User: A tyrosine on a helix stands out at the binding site of this target, a bacterial DUF370 domain-containing protein. The binder is a nanobody.

Target sequence: MYLHLGNNYVIKNSEIIGIFDIRNKRTNLYRLFLKPQLGTSKVLDLTDAYPPASCIVTSDKIILSGISSKTLMNR

Starting nanobody: QLQLVESGGGLVQAGGSLRLSCTASGSTYKMGWFRQGPGKEREFVATIGSVSGVIYYVDSVKGRFTISRDNAKNTLYLQMNSLKSEDTAVYYCAALSLDDLSEYYWGKGTRVTVSS

Predicted starting complex, target first:
Amino acid sequence: MYLHLGNNYVIKNSEIIGIFDIRNKRTNLYRLFLKPQLGTSKVLDLTDAYPPASCIVTSDKIILSGISSKTLMNR
Amino acid sequence: QLQLVESGGGLVQAGGSLRLSCTASGSTYKMGWFRQGPGKEREFVATIGSVSGVIYYVDSVKGRFTISRDNAKNTLYLQMNSLKSEDTAVYYCAALSLDDLSEYYWGKGTRVTVSS
Repeated sequence: MYLHLGNNYVIKNSEIIGIFDIRNKRTNLYRLFLKPQLGTSKVLDLTDAYPPASCIVTSDKIILSGISSKTLMNR
Repeated sequence: QLQLVESGGGLVQAGGSLRLSCTASGSTYKMGWFRQGPGKEREFVATIGSVSGVIYYVDSVKGRFTISRDNAKNTLYLQMNSLKSEDTAVYYCAALSLDDLSEYYWGKGTRVTVSS
């Protein structure tokens, strides 16, 4: 089964470790996990016009999507 | 906070070219250009990732506009060729800071007027 992450990118559900809201910069997820990795090759940014709203974690990538974590998890 | 200063706007004939610049006061994750035409909402034009170099354009400018960045000068460019009257707008530089991805910081804008 596949999940559409925006910008014509799809991923197998089995590859997903987690889907997280990243809009709150005060969280430990943002400050301690995401922020140190921004600007590295580990981050795949699928956003164009919109700020990132969620990150999708896999074994080898952090994928940034403009689609909210709530919306992705309800698909 | 992150400050963005645009330059390069002006009056140009249809078919002409302009180059916009935007200098950022600090580190950025992503930079881009948006524009607001008369009586219209602000619309996306182009973005470039500050490290990745990944580029997106709105379809209406593909082949005519080129976004680029000079990392050493922390400066964003927009080369606009084959300008049309519908490109008339205030062009805004935008950036996402590494410290907060939740919303863009915006410049004050630079006016581009394309006359026939």

How should I read the comparisons?

Reply: Every structure and every effect on binding is a computed judgment of a predicted interface, not a measurement. That tyrosine is the target's Tyr30, and numbering runs sequentially along each chain, with no antibody scheme.

User: The binder's Tyr56 hydrogen-bonds to the target's Asn7 and rests against Asn7, Thr47 and Asp48. What does changing tyrosine 56 to histidine do?

Reply: The design outperforms the start in silico, so the change is kept. His56 touches only Asp48, and the binder's Tyr104 shifts its hydrogen bond from the target backbone at Ala49 to Asp48. These contacts do not readily explain the gain.

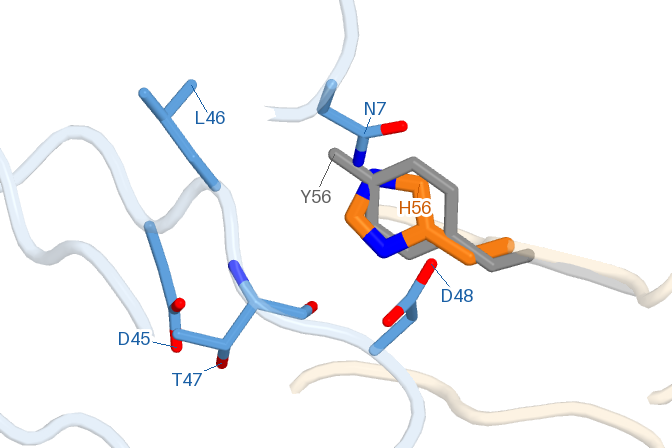
Tyrosine 56 to histidine, with the old side chain gray, the new one orange and target residues, including Asn7, Thr47 and Asp48, blue. These views use one predicted model apiece and draw its polar contacts as dashes; the text goes by what most predictions agree on, which may be fewer bonds.

User: The binder's Ser102 lies against the target's Arg23. How about serine 102 to leucine?

Reply: Predicted binding is weaker than for the best design so far, and serine stays. Leucine still meets Arg23, and the binder's Tyr29 gains contact with the target's Leu64, but the backbones of binder Leu98 and Asp100 lose their hydrogen bonds to target Tyr30. The extra bulk may displace the binder loop.

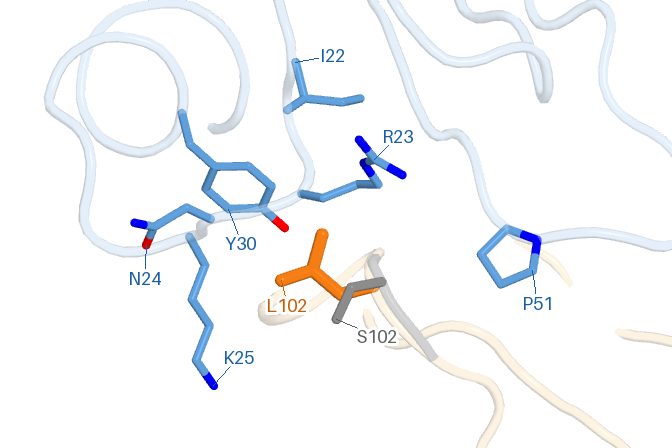
Serine 102 to leucine, near the target's Arg23, Lys25 and Tyr30.

User: And leucine 98 to tyrosine? Besides its backbone bond to Tyr30, that leucine touches the target's Leu38.

Reply: The modelled interface improves, and Tyr98 is carried forward. Its partners are unchanged, so the reason is uncertain, though a broad ring may cover Leu38 better.

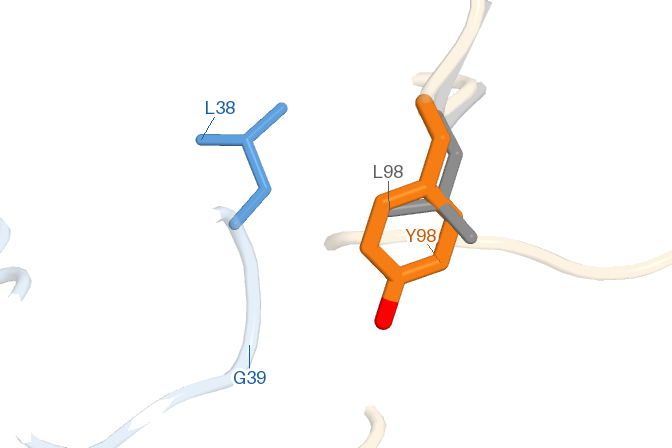
Leucine 98 to tyrosine, beside the target's Leu38 and Gly39.

User: The binder's Tyr104 sits on the target's Pro51 and hydrogen-bonds to the Asp48 backbone. What happens with tyrosine 104 to asparagine?

Reply: This design is predicted to bind far more weakly and is set aside. Asparagine only grazes Pro51 and loses the hydrogen bond. Aromatic rings stack well on proline, and a short amide probably cannot replace that surface.

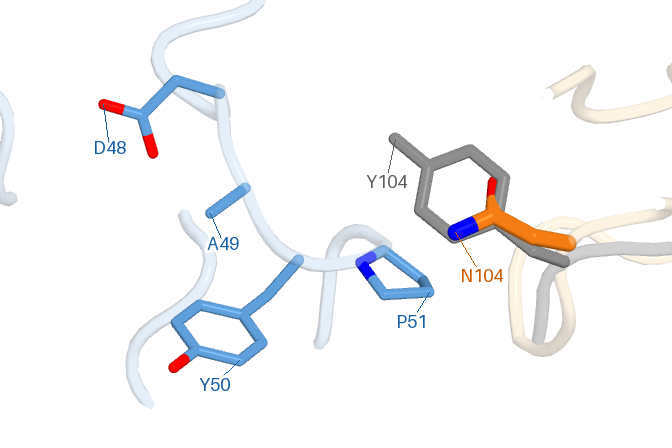
Tyrosine 104 to asparagine, with the target's Asp48 through Pro51.

User: What about leucine 101 to phenylalanine? The binder's Leu101 nestles among the target's Tyr30, Leu38 and Pro52, with its backbone hydrogen-bonded to Tyr30.

Reply: It underperforms in silico by a wide margin, so leucine remains. The ring additionally reaches the target's Ile22 and Lys25, but the backbone bond disappears and the binder's Ser102 leaves Arg23. Phenylalanine seems too large to let the loop settle, despite touching more residues.

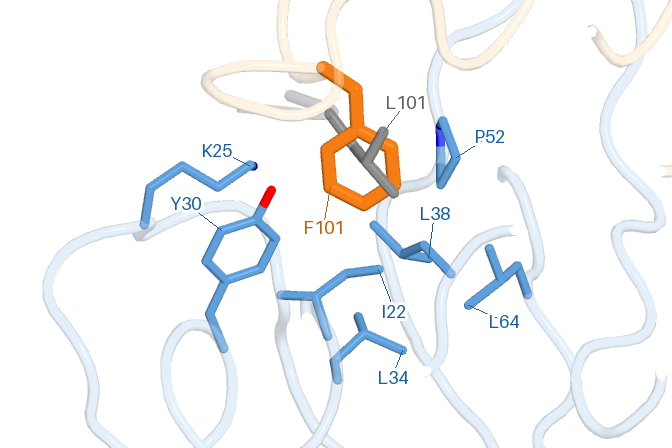
Leucine 101 to phenylalanine, among the target's Ile22, Lys25, Tyr30, Leu38 and Pro52.

User: The binder's Tyr98 covers the target's Leu38 and bonds to Tyr30 through its backbone. How does tyrosine 98 to valine fare?

Reply: The change is predicted to impair binding and is dropped. The backbone bond survives, but the Leu38 contact goes, presumably because valine is too short.

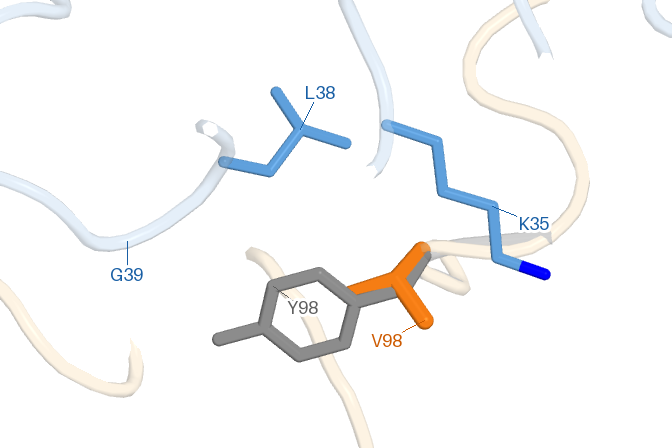
Tyrosine 98 to valine, near the target's Lys35, Leu38 and Gly39.

User: The binder's His56 touches just the target's Asp48. What if it reverts, histidine 56 to tyrosine?

Reply: Predicted binding is about the same, and histidine stays. Tyrosine contacts the target's Asn7, Leu46, Thr47 and Asp48 and hydrogen-bonds to the Asp45 backbone, to no evident benefit. Histidine's earlier advantage does not recur with Tyr98 present, so any preference here is doubtful.

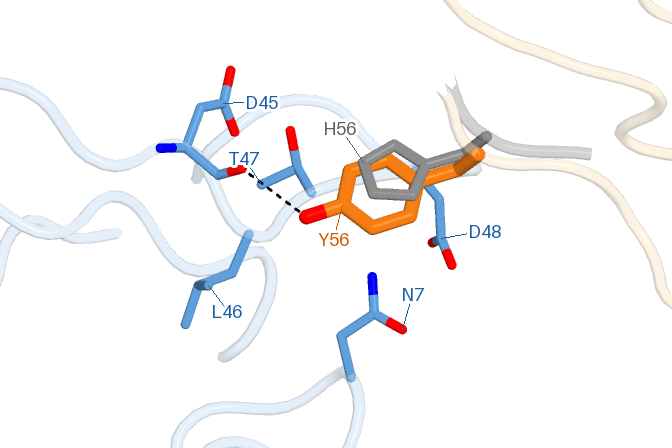
Histidine 56 to tyrosine, with the target's Asn7 and Asp45 through Asp48.

User: Back at the binder's Leu101, between the target's Tyr30, Leu38 and Pro52, what does leucine 101 to tryptophan do?

Reply: The modelled interface deteriorates sharply, and the change is discarded. The prediction yields no reliable arrangement of the complex, so new contacts cannot be described. As with phenylalanine, crowding is a plausible cause.

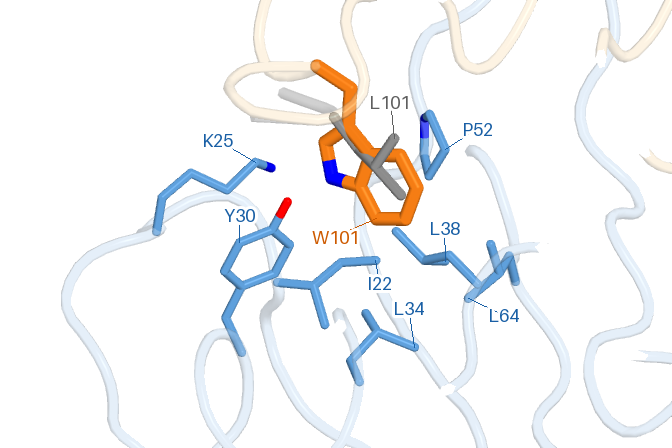
Leucine 101 to tryptophan, with the target's Ile22, Tyr30, Leu38 and Pro52.

User: And tyrosine 98 to methionine, where the binder's ring meets the target's Leu38 and its backbone bonds to Tyr30?

Reply: Methionine underperforms in silico, leaving tyrosine in place. Both contacts persist, so they do not account for the difference. With leucine and valine also trailing, a flat ring may suit this spot better than an aliphatic chain.

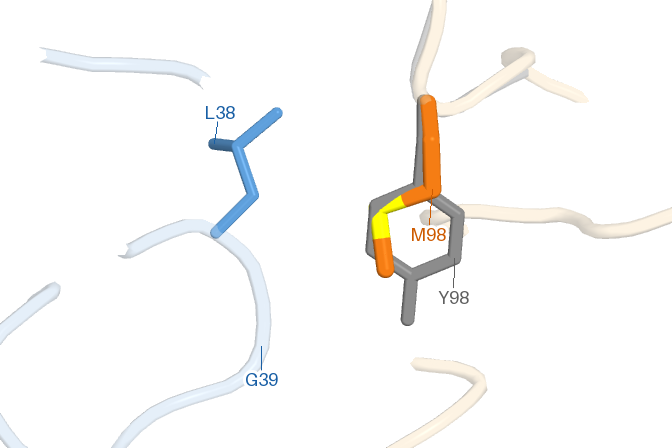
Tyrosine 98 to methionine, beside the target's Leu38 and Gly39.

User: The binder's Tyr29 leans on the target's Leu38 and Asp45 and hydrogen-bonds to the latter. What comes of tyrosine 29 to tryptophan?

Reply: The design is level with the best design so far in silico, and Tyr29 is retained. Tryptophan bonds to the Leu38 backbone instead, touching Leu38, Asp45, Pro52 and Leu64 on the target. Its new contacts may simply offset the lost Asp45 bond.

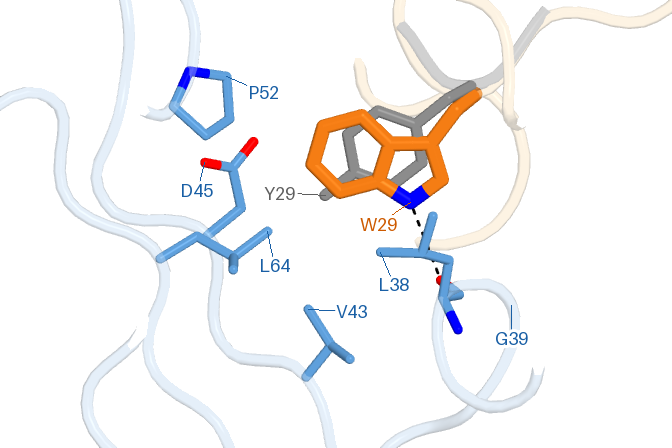
Tyrosine 29 to tryptophan, among the target's Leu38, Asp45, Pro52 and Leu64.

User: What about serine 102 to tyrosine, where the binder touches the target's Arg23?

Reply: That design is predicted to bind more weakly, so serine is kept. Tyrosine holds on to Arg23 and adds the target's Ala53, which does not explain the decline. Since leucine also falls short, the position probably prefers a small residue.

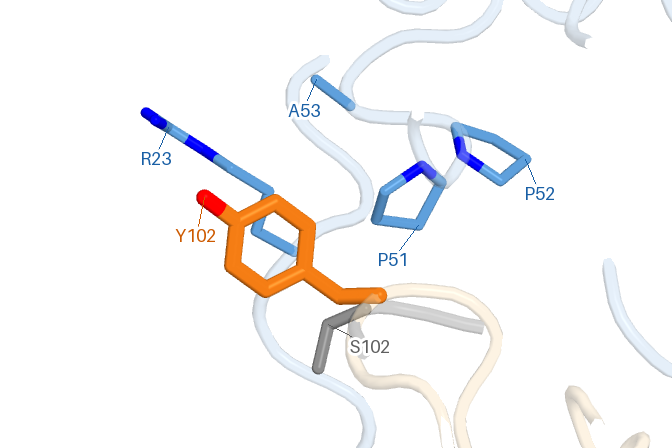
Serine 102 to tyrosine, near the target's Arg23 and Ala53.

User: How does leucine 101 to isoleucine compare, given the leucine's contacts with the target's Tyr30, Leu38 and Pro52?

Reply: It is predicted to bind more tightly and becomes the best design so far. Ile101 keeps those contacts and the backbone bond to Tyr30 while adding the target's Ile22. Branching nearer the backbone likely fills this hydrophobic hollow better without the bulk of an aromatic ring.

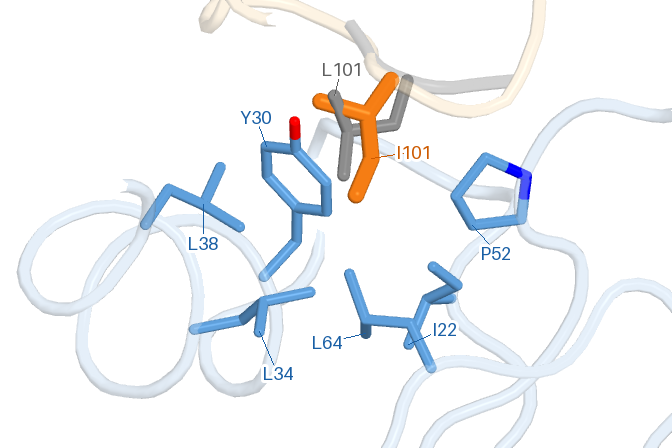
Leucine 101 to isoleucine, among the target's Ile22, Tyr30, Leu38 and Pro52.

User: The binder's Lys30 forms a salt bridge with the target's Asp45 and hydrogen-bonds to the side chain and backbone of Thr47. What follows from lysine 30 to asparagine?

Reply: Predicted binding weakens, and lysine stays. Asparagine hydrogen-bonds to Asp45, and the binder's Val51 settles against the target's Gly39, but the salt bridge and Thr47 bonds are gone. Lysine's charge and reach probably both matter.

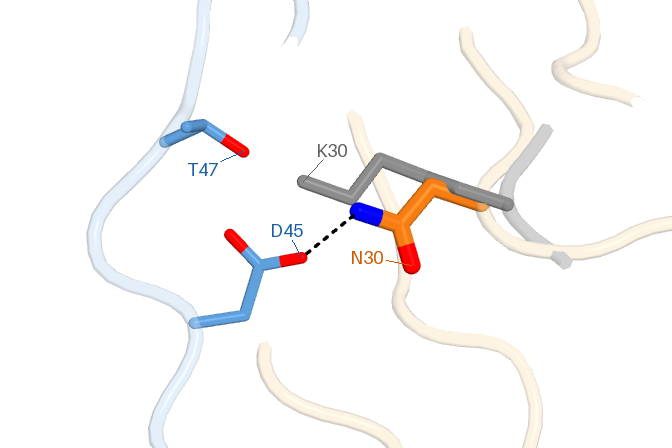
Lysine 30 to asparagine, facing the target's Asp45 and Thr47.

User: The binder's Asp100 lies along the target's Lys25, with its backbone bonded to Tyr30. What about aspartate 100 to tryptophan?

Reply: The modelled interface deteriorates, so aspartate remains. Tryptophan spreads over the target's Arg23, Lys25 and Tyr30, and binder Ser102 gains a hydrogen bond to the target's Pro52 backbone. However, position 100 loses its bond to Tyr30. That loss, and removing a negative charge near basic residues, may outweigh the gains.

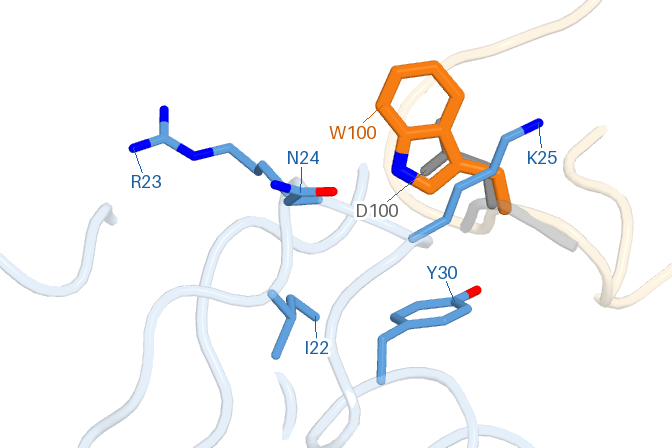
Aspartate 100 to tryptophan, with the target's Arg23, Lys25 and Tyr30.

User: In the best design so far, Val51 only brushes the target's Gly39. What does valine 51 to leucine do?

Reply: Predicted binding is essentially unchanged, and valine is retained. Leucine also just skims Gly39, suggesting that this peripheral position contributes little.

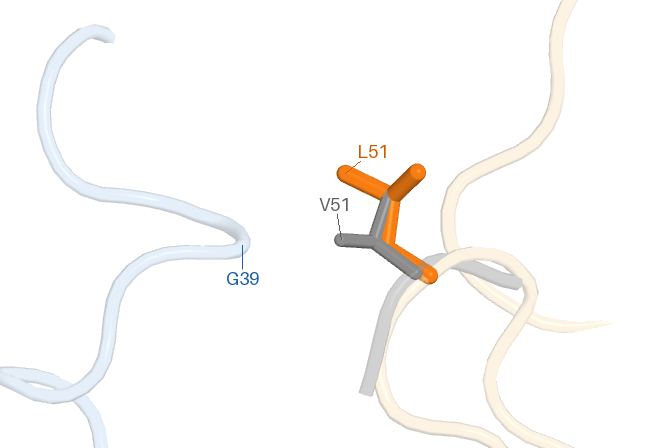
Valine 51 to leucine, near the target's Gly39.

User: The binder's Leu96 presses against the target's Pro51. And leucine 96 to valine?

Reply: The change is predicted to impair binding severely and is not kept. Valine makes no consistent contact with the target. Being one carbon shorter, it probably leaves Pro51 partly uncovered.

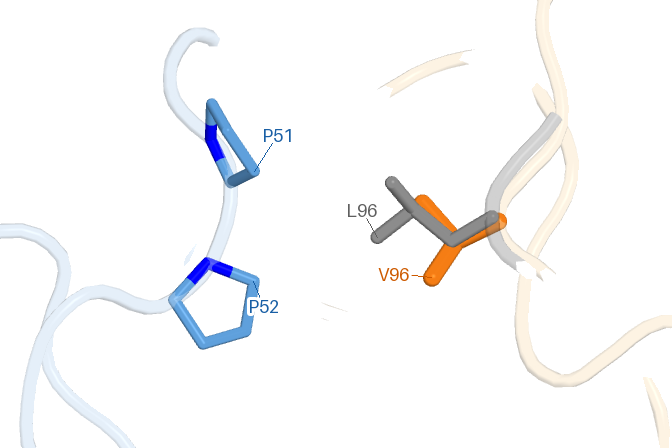
Leucine 96 to valine, beside the target's Pro51 and Pro52.

User: What about tyrosine 104 to phenylalanine, where the binder's tyrosine rests on the target's Pro51 and bonds to the Asp48 backbone?

Reply: The two designs perform about equally in silico, and tyrosine stays. Phenylalanine keeps the Pro51 contact without the hydrogen bond. Set beside the asparagine result, this suggests that the ring matters much more than the hydroxyl.

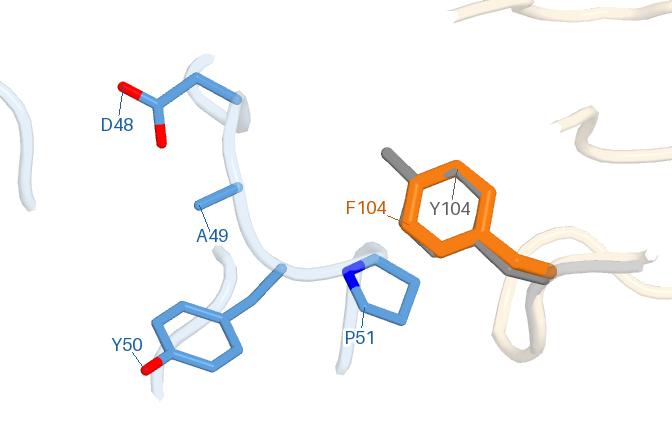
Tyrosine 104 to phenylalanine, with the target's Asp48 through Pro51.

User: Which design is best overall?

Reply: The one combining tyrosine 56 to histidine, leucine 98 to tyrosine and leucine 101 to isoleucine. Its predicted binding is far stronger than the start's, and its interface is modelled with confidence.

Its sequence: QLQLVESGGGLVQAGGSLRLSCTASGSTYKMGWFRQGPGKEREFVATIGSVSGVIHYVDSVKGRFTISRDNAKNTLYLQMNSLKSEDTAVYYCAALSYDDISEYYWGKGTRVTVSS

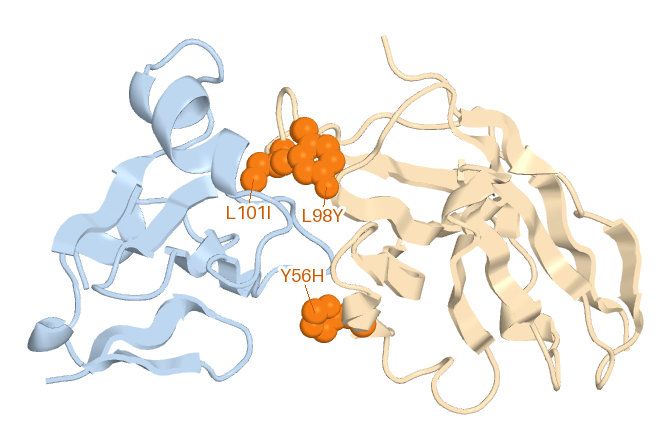
The whole final complex, with the target pale blue, the binder pale orange and the side chains that differ from the start as orange spheres.

User: So what does this target want from a binder?

Reply: The predictions favor a binder loop whose backbone at 98, 100 and 101 hydrogen-bonds to the target's Tyr30. Within it, they prefer tyrosine at 98 over target Leu38, aspartate at 100 beside target Lys25, isoleucine at 101 in the hydrophobic hollow, and a small serine at 102. The target's Pro51 is best covered by leucine at 96 and an aromatic ring at 104, while its Asp45 and Thr47 suit a long, positive lysine at 30. Binder positions 29, 51 and 56 look more tolerant among the residues tried.

The predictions argue most strongly against aromatic bulk at 101 and shorter side chains at 96 or 104, and also against large residues at 100 or 102. Extra contacts are not expected to help when they cost the loop its backbone bonds to Tyr30.